# Designing a minibinder against a LytTR-type domain

The target was an HTH LytTR-type domain-containing protein from Aliidiomarina.

Target sequence: MFDIHQELFAAKSAPGIVEVIRLSNVSHIKASGNYVDFELLNGHVFHRMTLTRLKEQLPAHFIQVHRSFIINLAHLQRLQSELGRYTECVLTGGKTVPIGKQYRKMLLDLLRIDQSDHVD

Starting binder sequence: NSGKTPAEIAEEIIELLSDIMFRIEEVMEEKGLYSERNIELFFRLMRIEFAIREELMKIIFEEEEEEEEEEE

Structure prediction before any mutation:
Amino acid sequence: MFDIHQELFAAKSAPGIVEVIRLSNVSHIKASGNYVDFELLNGHVFHRMTLTRLKEQLPAHFIQVHRSFIINLAHLQRLQSELGRYTECVLTGGKTVPIGKQYRKMLLDLLRIDQSDHVD
Amino acid sequence: NSGKTPAEIAEEIIELLSDIMFRIEEVMEEKGLYSERNIELFFRLMRIEFAIREELMKIIFEEEEEEEEEEE
Repeated sequence: MFDIHQELFAAKSAPGIVEVIRLSNVSHIKASGNYVDFELLNGHVFHRMTLTRLKEQLPAHFIQVHRSFIINLAHLQRLQSELGRYTECVLTGGKTVPIGKQYRKMLLDLLRIDQSDHVD
Repeated sequence: NSGKTPAEIAEEIIELLSDIMFRIEEVMEEKGLYSERNIELFFRLMRIEFAIREELMKIIFEEEEEEEEEEE
């Protein structure tokens, strides 16, 4: 039995306009104060909502990886590293999203990736 | 020179830009400005704000990278 709120999100993208987003098409979301921007393969959809409120309404596979970015794990293809630390997520379509310092451990734990720190 | 860093200023500007678009949306709703021309203008303004935000975020990301390098 499907739950429509796991598949669809109704975004008020402009005054008097509601756009229905199929969440499987969203690779990531940018947060900016009272606005979020859903990134789709072929466009953007803006929505007036705080990041905190939006996280409560999204399926669990939408994960915050930076103070300003949420990714859809279903679109995560790889993590890229620089100088021994993972700094970016690469998503479907080649889009990249930064990983914030405070989010890195949570993300690696979620993906079950061990940090290479075996110093005793 | 104990002022705000460029990244802190960039963050403040991003918040102000978001507040401006929110206020524009409120006015459009209060006055019923839903013509196709007004909606197109709103989307054009939102895309401009997005482009400015992306440039400001580069400043923020650069500072975050420098801080991580210094900790090593």

All structures here, and all verdicts on whether a mutation helped binding, came from computation rather than measurement.

1. We begin with the binder mutations Phe50Arg and Arg53Met, which decreased predicted affinity. Both sat in the second helix, where Phe50 had rested against the target's Lys30, Asp37, His44 and Phe46, and Arg53 against its Ser32. The variant could not be placed reliably, so its contacts offered no explanation.

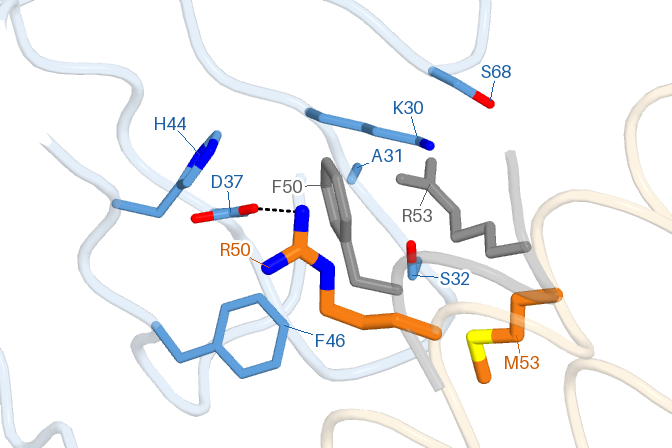
Phe50Arg and Arg53Met near target Lys30, Ser32, Asp37 and Phe46, with old side chains gray, new ones orange and target residues blue. These views use one predicted model apiece and draw its polar contacts as dashes; the text follows the consensus of the predictions, so the two can differ.

2. Asp19Asn with Phe50Arg was computed to be unfavorable. Asp19, in the first helix, had only grazed the target's Asn34. Again no dependable binding mode emerged. Suspicion fell on the shared mutation, which replaced a well-packed aromatic ring with a flexible, charged chain.

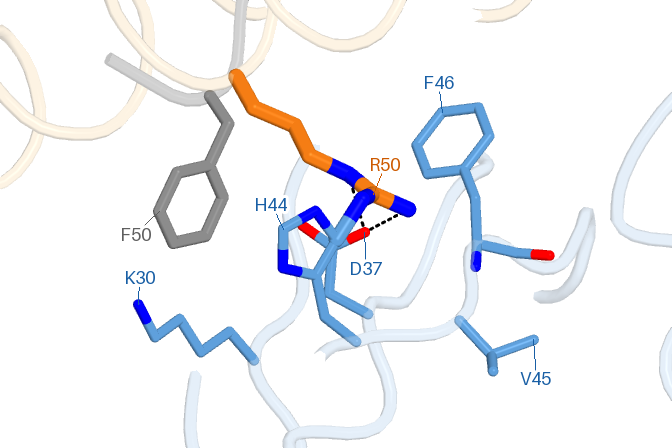
Phe50Arg beside target Lys30, Asp37, His44 and Phe46.

3. With Phe22Asp and Phe42Val, predicted affinity decreased sharply. The binder's Phe22 had lain against target Arg48, and Phe42 against Ala14 and Pro15. Shrinking both probably removed useful packing, though the modelled complex was too uncertain to show this.

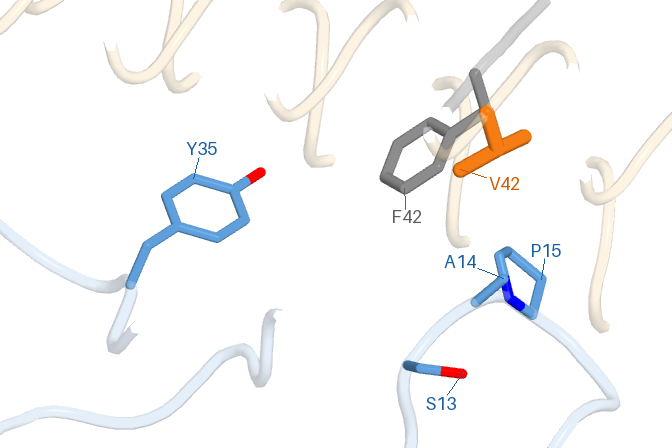
Phe42Val near target Ser13, Ala14, Pro15 and Tyr35.

4. Ser18Tyr and Glu64Ile were computed to be strongly unfavorable. Ser18 had sat lightly against the target's Ser32 to Tyr35 stretch, perhaps leaving little room for a ring. Glu64 had hydrogen-bonded to target His66, which an isoleucine side chain cannot do. The variant's position on the target remained unresolved.

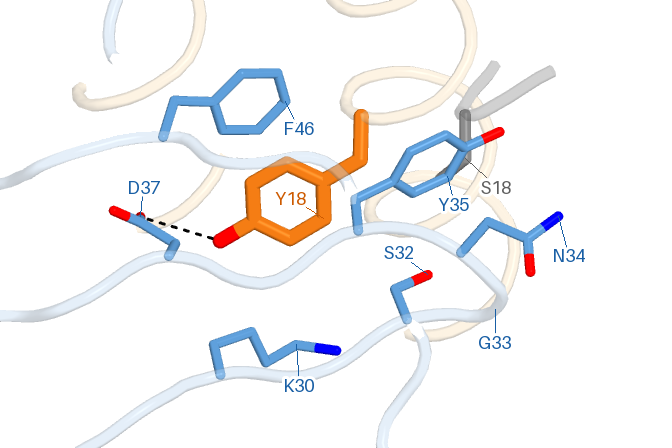
Ser18Tyr beside target Ser32, Gly33, Asn34 and Tyr35.

5. Next came Asp19Asn with Arg53Met, and predicted affinity increased. Asn19 still brushed target Asn34, and Met53 still packed against Ser32. Elsewhere, the binder's Phe22, Phe43 and Arg47 gained packing on target Asn34, Phe46 and His44 respectively, while Glu64 lost its hydrogen bond. Neither mutation could be credited alone, but their success together further implicated Phe50Arg in variants 1 and 2. This became the parent sequence.

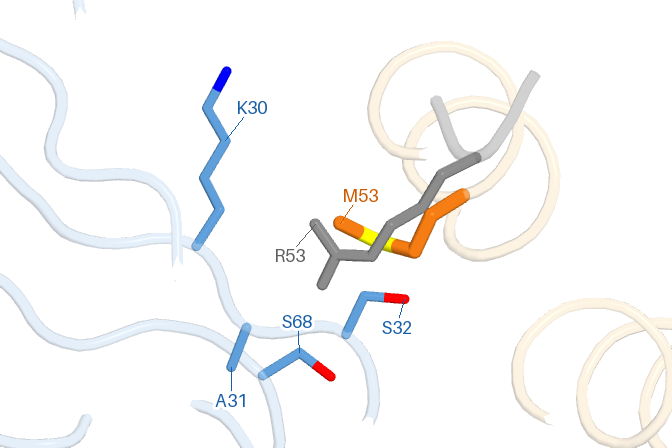
Arg53Met near target Lys30, Ala31, Ser32 and Ser68.

6. Glu25Gln with Phe50Arg decreased predicted affinity. Gln25, in the first helix, kept the hydrogen bond to target Tyr35 but gave up the salt bridge to Arg48. Arg50 formed salt bridges with target Asp37 and Glu39, yet it brought a positive charge close to Lys30 and covered less surface than phenylalanine had. The new ion pairs apparently did not repay these losses.

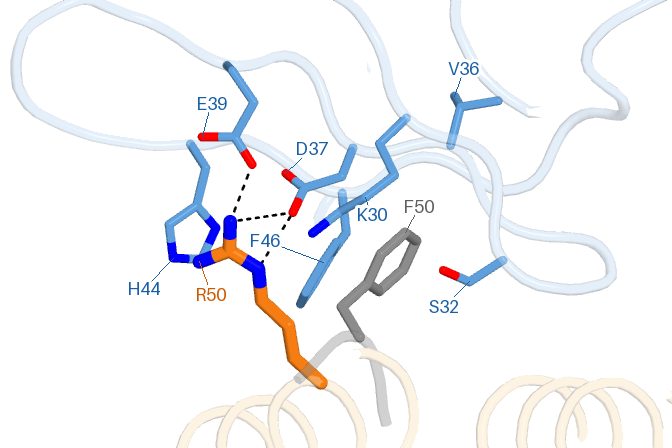
Phe50Arg among target Lys30, Asp37, Glu39, His44 and Phe46.

7. Glu29Arg and Phe50Trp left predicted affinity essentially unchanged. Arg29 lost glutamate's salt bridge to target Arg48 and only skimmed Pro15. Trp50 covered the same target residues as phenylalanine, suggesting that this site accepted another aromatic ring. The parent sequence was retained.

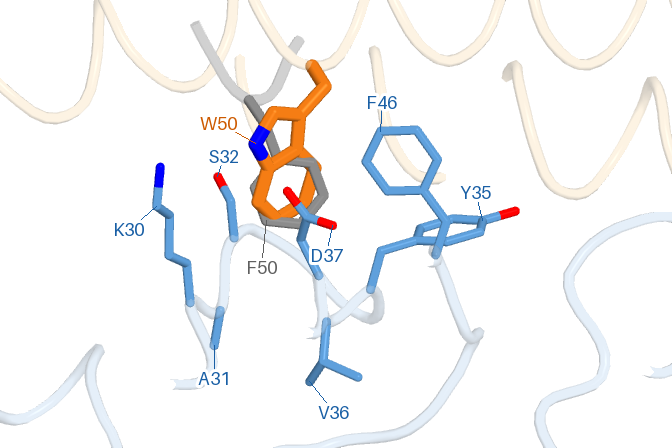
Phe50Trp against target Lys30, Ser32, Tyr35, Asp37 and Phe46.

8. Glu54Asp and Phe61Ile, both in the second helix, were computed to be strongly favorable. Asp54 preserved the salt bridge to target Lys30, and Ile61 the packing on Pro98. The binder's Met57 now reached target Phe69, Ile14 met Ser32, and Glu64 regained its hydrogen bond to His66, although Phe43 left Ile17. The smaller side chains may have let the helix settle more snugly. Both mutations joined the parent sequence.

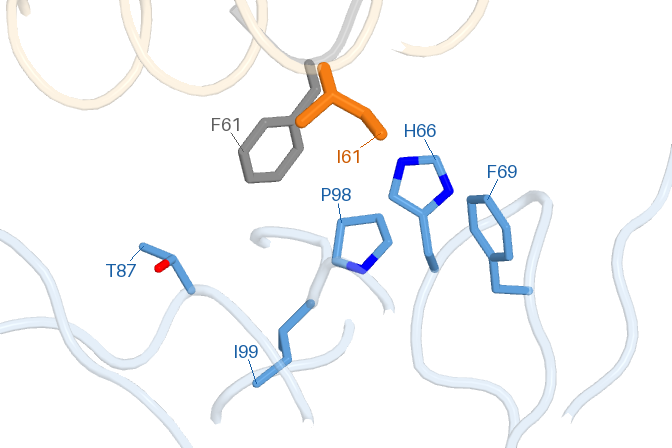
Phe61Ile near target His66, Phe69 and Pro98.

9. Predicted affinity decreased steeply with Glu25Leu and Glu71Phe. Leu25 still touched target Pro15 but could offer neither the hydrogen bond to Tyr35 nor the salt bridge to Arg48. Near the binder's C-terminus, Phe71 found no stable partner where glutamate had paired with target Lys101. Hydrophobic groups seemed poor substitutes for acids facing basic residues.

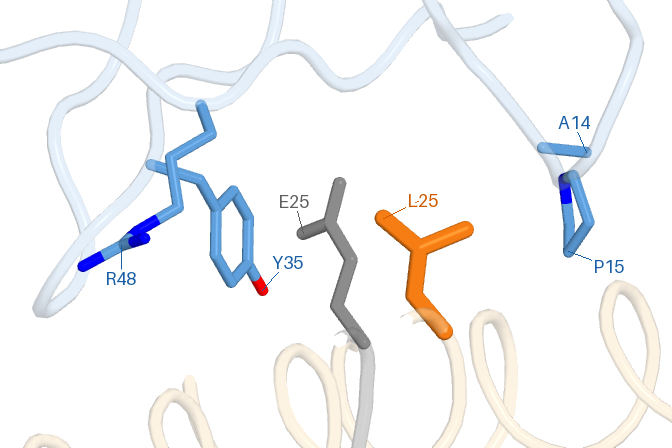
Glu25Leu beside target Pro15, Tyr35 and Arg48.

10. The pair Glu25Gln and Ile61Asp was computed to be highly unfavorable. Gln25 again kept target Tyr35 and lost Arg48. Asp61 traded packing on target Pro98 for a hydrogen bond to His66, while the binder's Glu64 lost that same partner and Met57 left Phe69. A charge probably suited this nonpolar patch poorly.

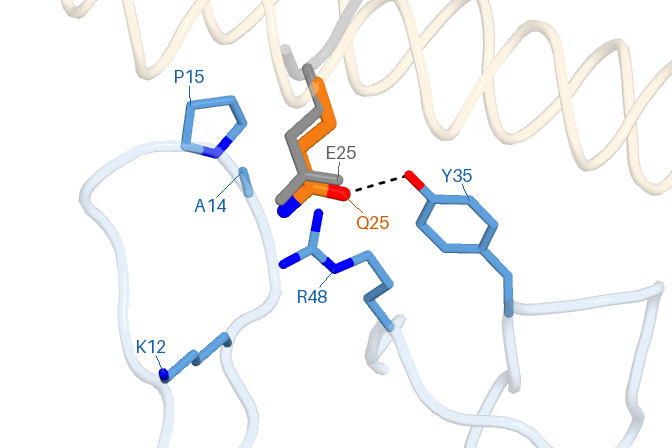
Glu25Gln near target Pro15, Tyr35 and Arg48.

11. Tyr34Pro with Ile60Tyr brought a large decrease in predicted affinity. In the loop between the binder's helices, Tyr34 had covered target Pro15 and Gly16; proline reached only Pro15, and nearby Ile39 lost Ala14 and Pro15. Proline's rigid backbone may have reshaped the turn. Tyr60 packed on target His66 where isoleucine had hardly reached Arg67, but the binder's Met57 lost Phe69.

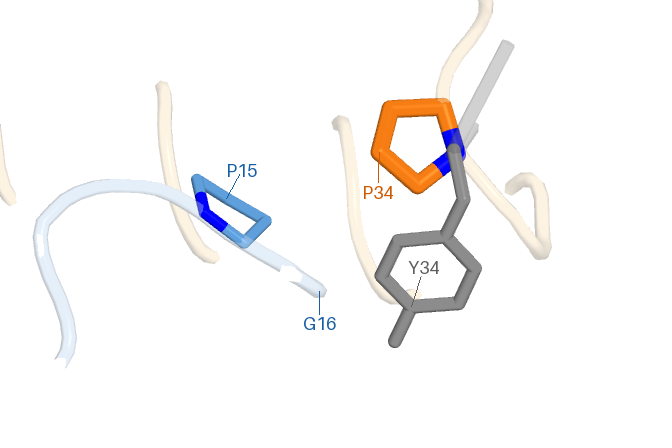
Tyr34Pro beside target Pro15 and Gly16.

12. Ser18Met and Met46Tyr were computed to be very unfavorable. Met18 exchanged serine's hydrogen bonds to the target backbone at Ser32 and Asn34 for packing on Tyr35 and Phe46. The binder's Tyr46 kept target Phe46 but shifted from Tyr35 to His44, and its Met21 also lost Tyr35. The added bulk plausibly displaced the helices around that target tyrosine.

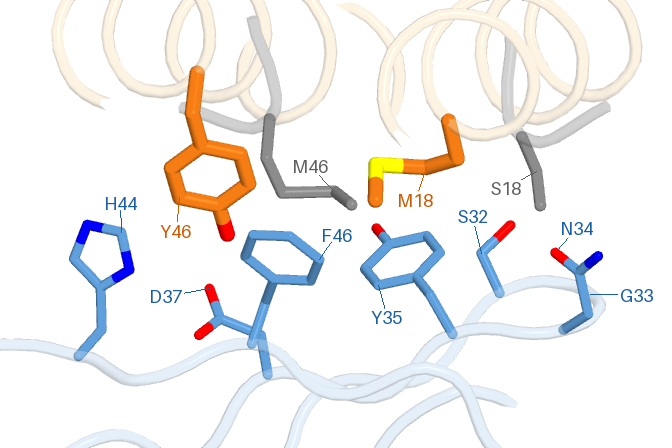
Ser18Met and Met46Tyr around target Ser32, Asn34, Tyr35, His44 and Phe46.

13. Glu25Lys and Glu69Ile decreased predicted affinity substantially. Lys25 lay against target Ala14 and Pro15, without glutamate's bonds to Tyr35 and Arg48, as one might expect when a positive charge replaces an arginine's partner. Ile69 only brushed target Leu83, on which glutamate had packed.

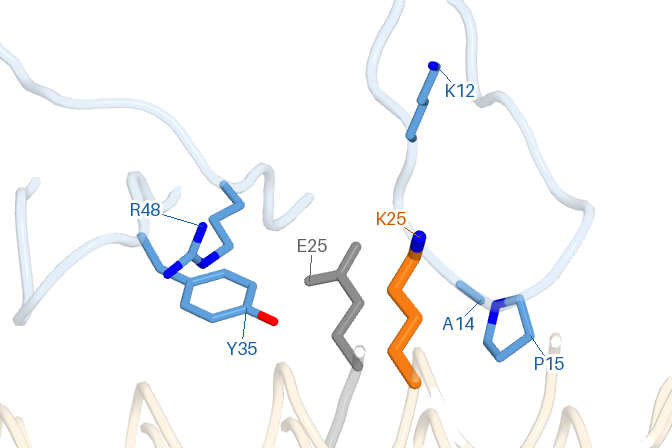
Glu25Lys near target Ala14, Pro15, Tyr35 and Arg48.

14. For Phe50Arg with Glu68Ser, the computed result was strongly unfavorable. Arg50 paired with target Asp37 but abandoned the ring's packing on Lys30, Ser32, Tyr35 and Val36. Ser68, short and neutral, lost glutamate's salt bridges to target Arg85 and Arg104. Either loss could have contributed.

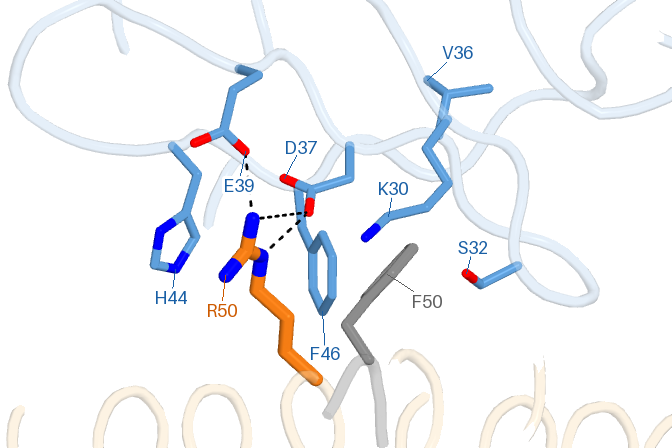
Phe50Arg among target Lys30, Ser32, Val36, Asp37 and Phe46.

15. Glu49Asp and Phe50Gln decreased predicted affinity. Asp49 no longer hydrogen-bonded to target Ser32, presumably because it fell short. Gln50 kept only target Phe46 from the ring's broad footprint, so a neutral polar side chain did not appear to replace the aromatic either.

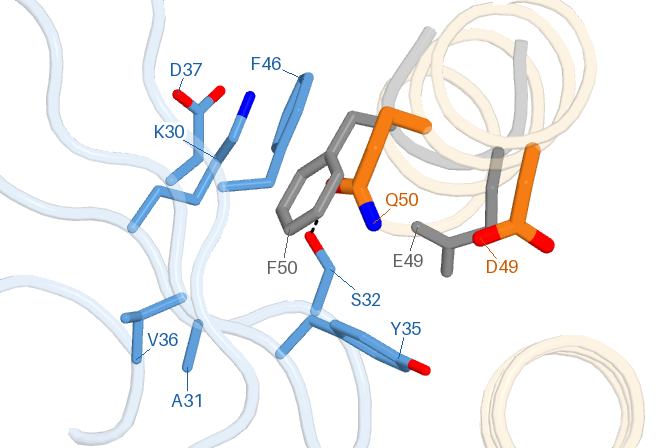
Phe50Gln and Glu49Asp near target Lys30, Ser32, Tyr35 and Phe46.

16. With Glu29Lys and Phe42Leu, predicted affinity decreased markedly. Glu29 had packed on target Pro15, and Phe42 on Ala14 and Pro15; neither replacement held a lasting contact. The binder's Tyr34 also lost target Gly16. Together with variant 3, this suggested that smaller aliphatic groups could not fill the role of Phe42, though neither variant changed it alone.

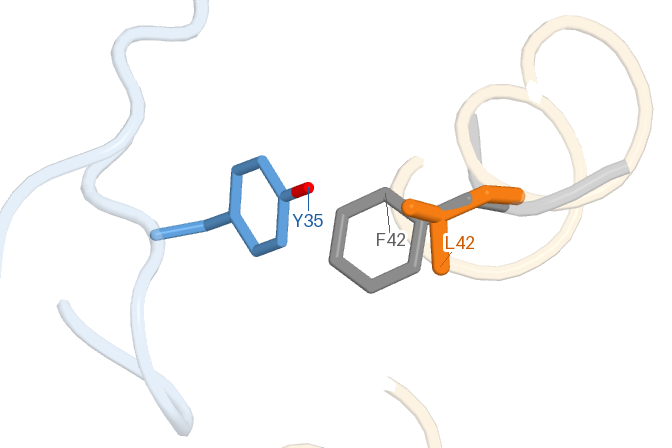
Phe42Leu near target Tyr35, with the old binder superimposed on the new pose.

17. Glu49Tyr and Glu64His were computed to be highly unfavorable. Tyr49 kept a hydrogen bond to target Ser32 and added packing and a backbone hydrogen bond there, but the binder's Ile14 and Ser18 lost their hold on that serine. His64 lost the bond to target His66. The tyrosine's gains may have come at its neighbors' expense.

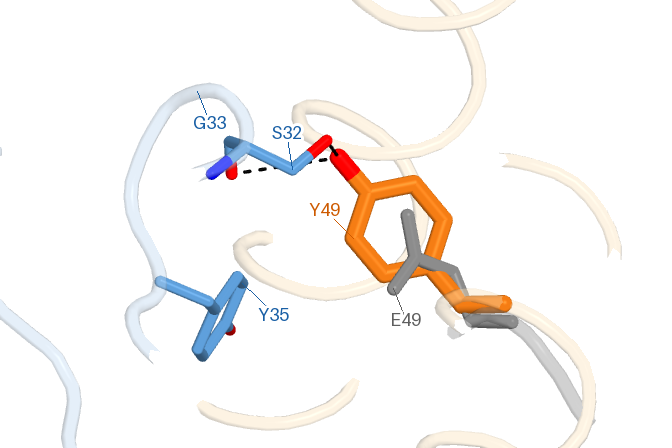
Glu49Tyr beside target Ser32, Gly33 and Tyr35.

18. The charge reversals Glu64Lys and Glu72Arg greatly decreased predicted affinity. Lys64 lost the hydrogen bond to target His66 and merely grazed Arg67. At the binder's terminus, Arg72 turned a salt bridge with target Arg85 into a close approach of like charges. This basic surface probably repelled the new side chains.

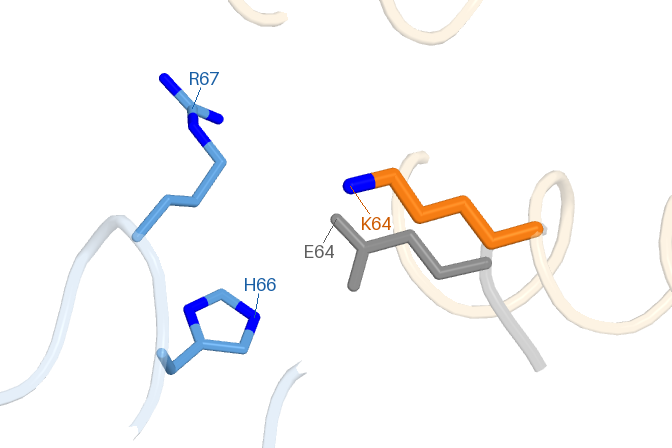
Glu64Lys near target His66 and Arg67.

The best design overall was variant 8, carrying Asp19Asn, Arg53Met, Glu54Asp and Phe61Ile. Its predicted affinity was far above that of the starting binder, and its interface was modelled with confidence.

Final sequence: NSGKTPAEIAEEIIELLSNIMFRIEEVMEEKGLYSERNIELFFRLMRIEFAIMDELMKIIIEEEEEEEEEEE

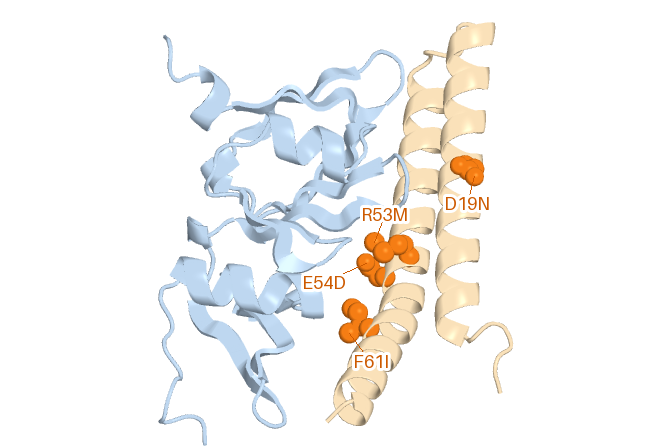
The final complex, with the target pale blue, the binder pale orange and side chains that differ from the start as orange spheres.

So what did this target want from a binder? Mutations always came in pairs, so each preference is an inference.

At the center, the predictions favored an aromatic at binder position 50, spread over target Lys30, Tyr35, Asp37 and Phe46, with methionine at 53 and a short acid at 54 facing Lys30. They favored a small hydrogen-bonding serine at 18, methionine at 46, and glutamate at 49 reaching target Ser32. Around target Pro15, they favored the binder's Tyr34 and Phe42, with Glu25 linking target Tyr35 and Arg48, and Phe22 packing on both.

Farther along, the predictions favored a compact hydrophobic residue at 61 against target Pro98, then glutamates at 64, 68, 71 and 72 facing target His66, Arg85, Lys101 and Arg104. They argued against arginine or glutamine at 50, bulk at 18, smaller side chains at 42, an acid at 61, and removing or reversing the negative charge at 25 or on those C-terminal glutamates.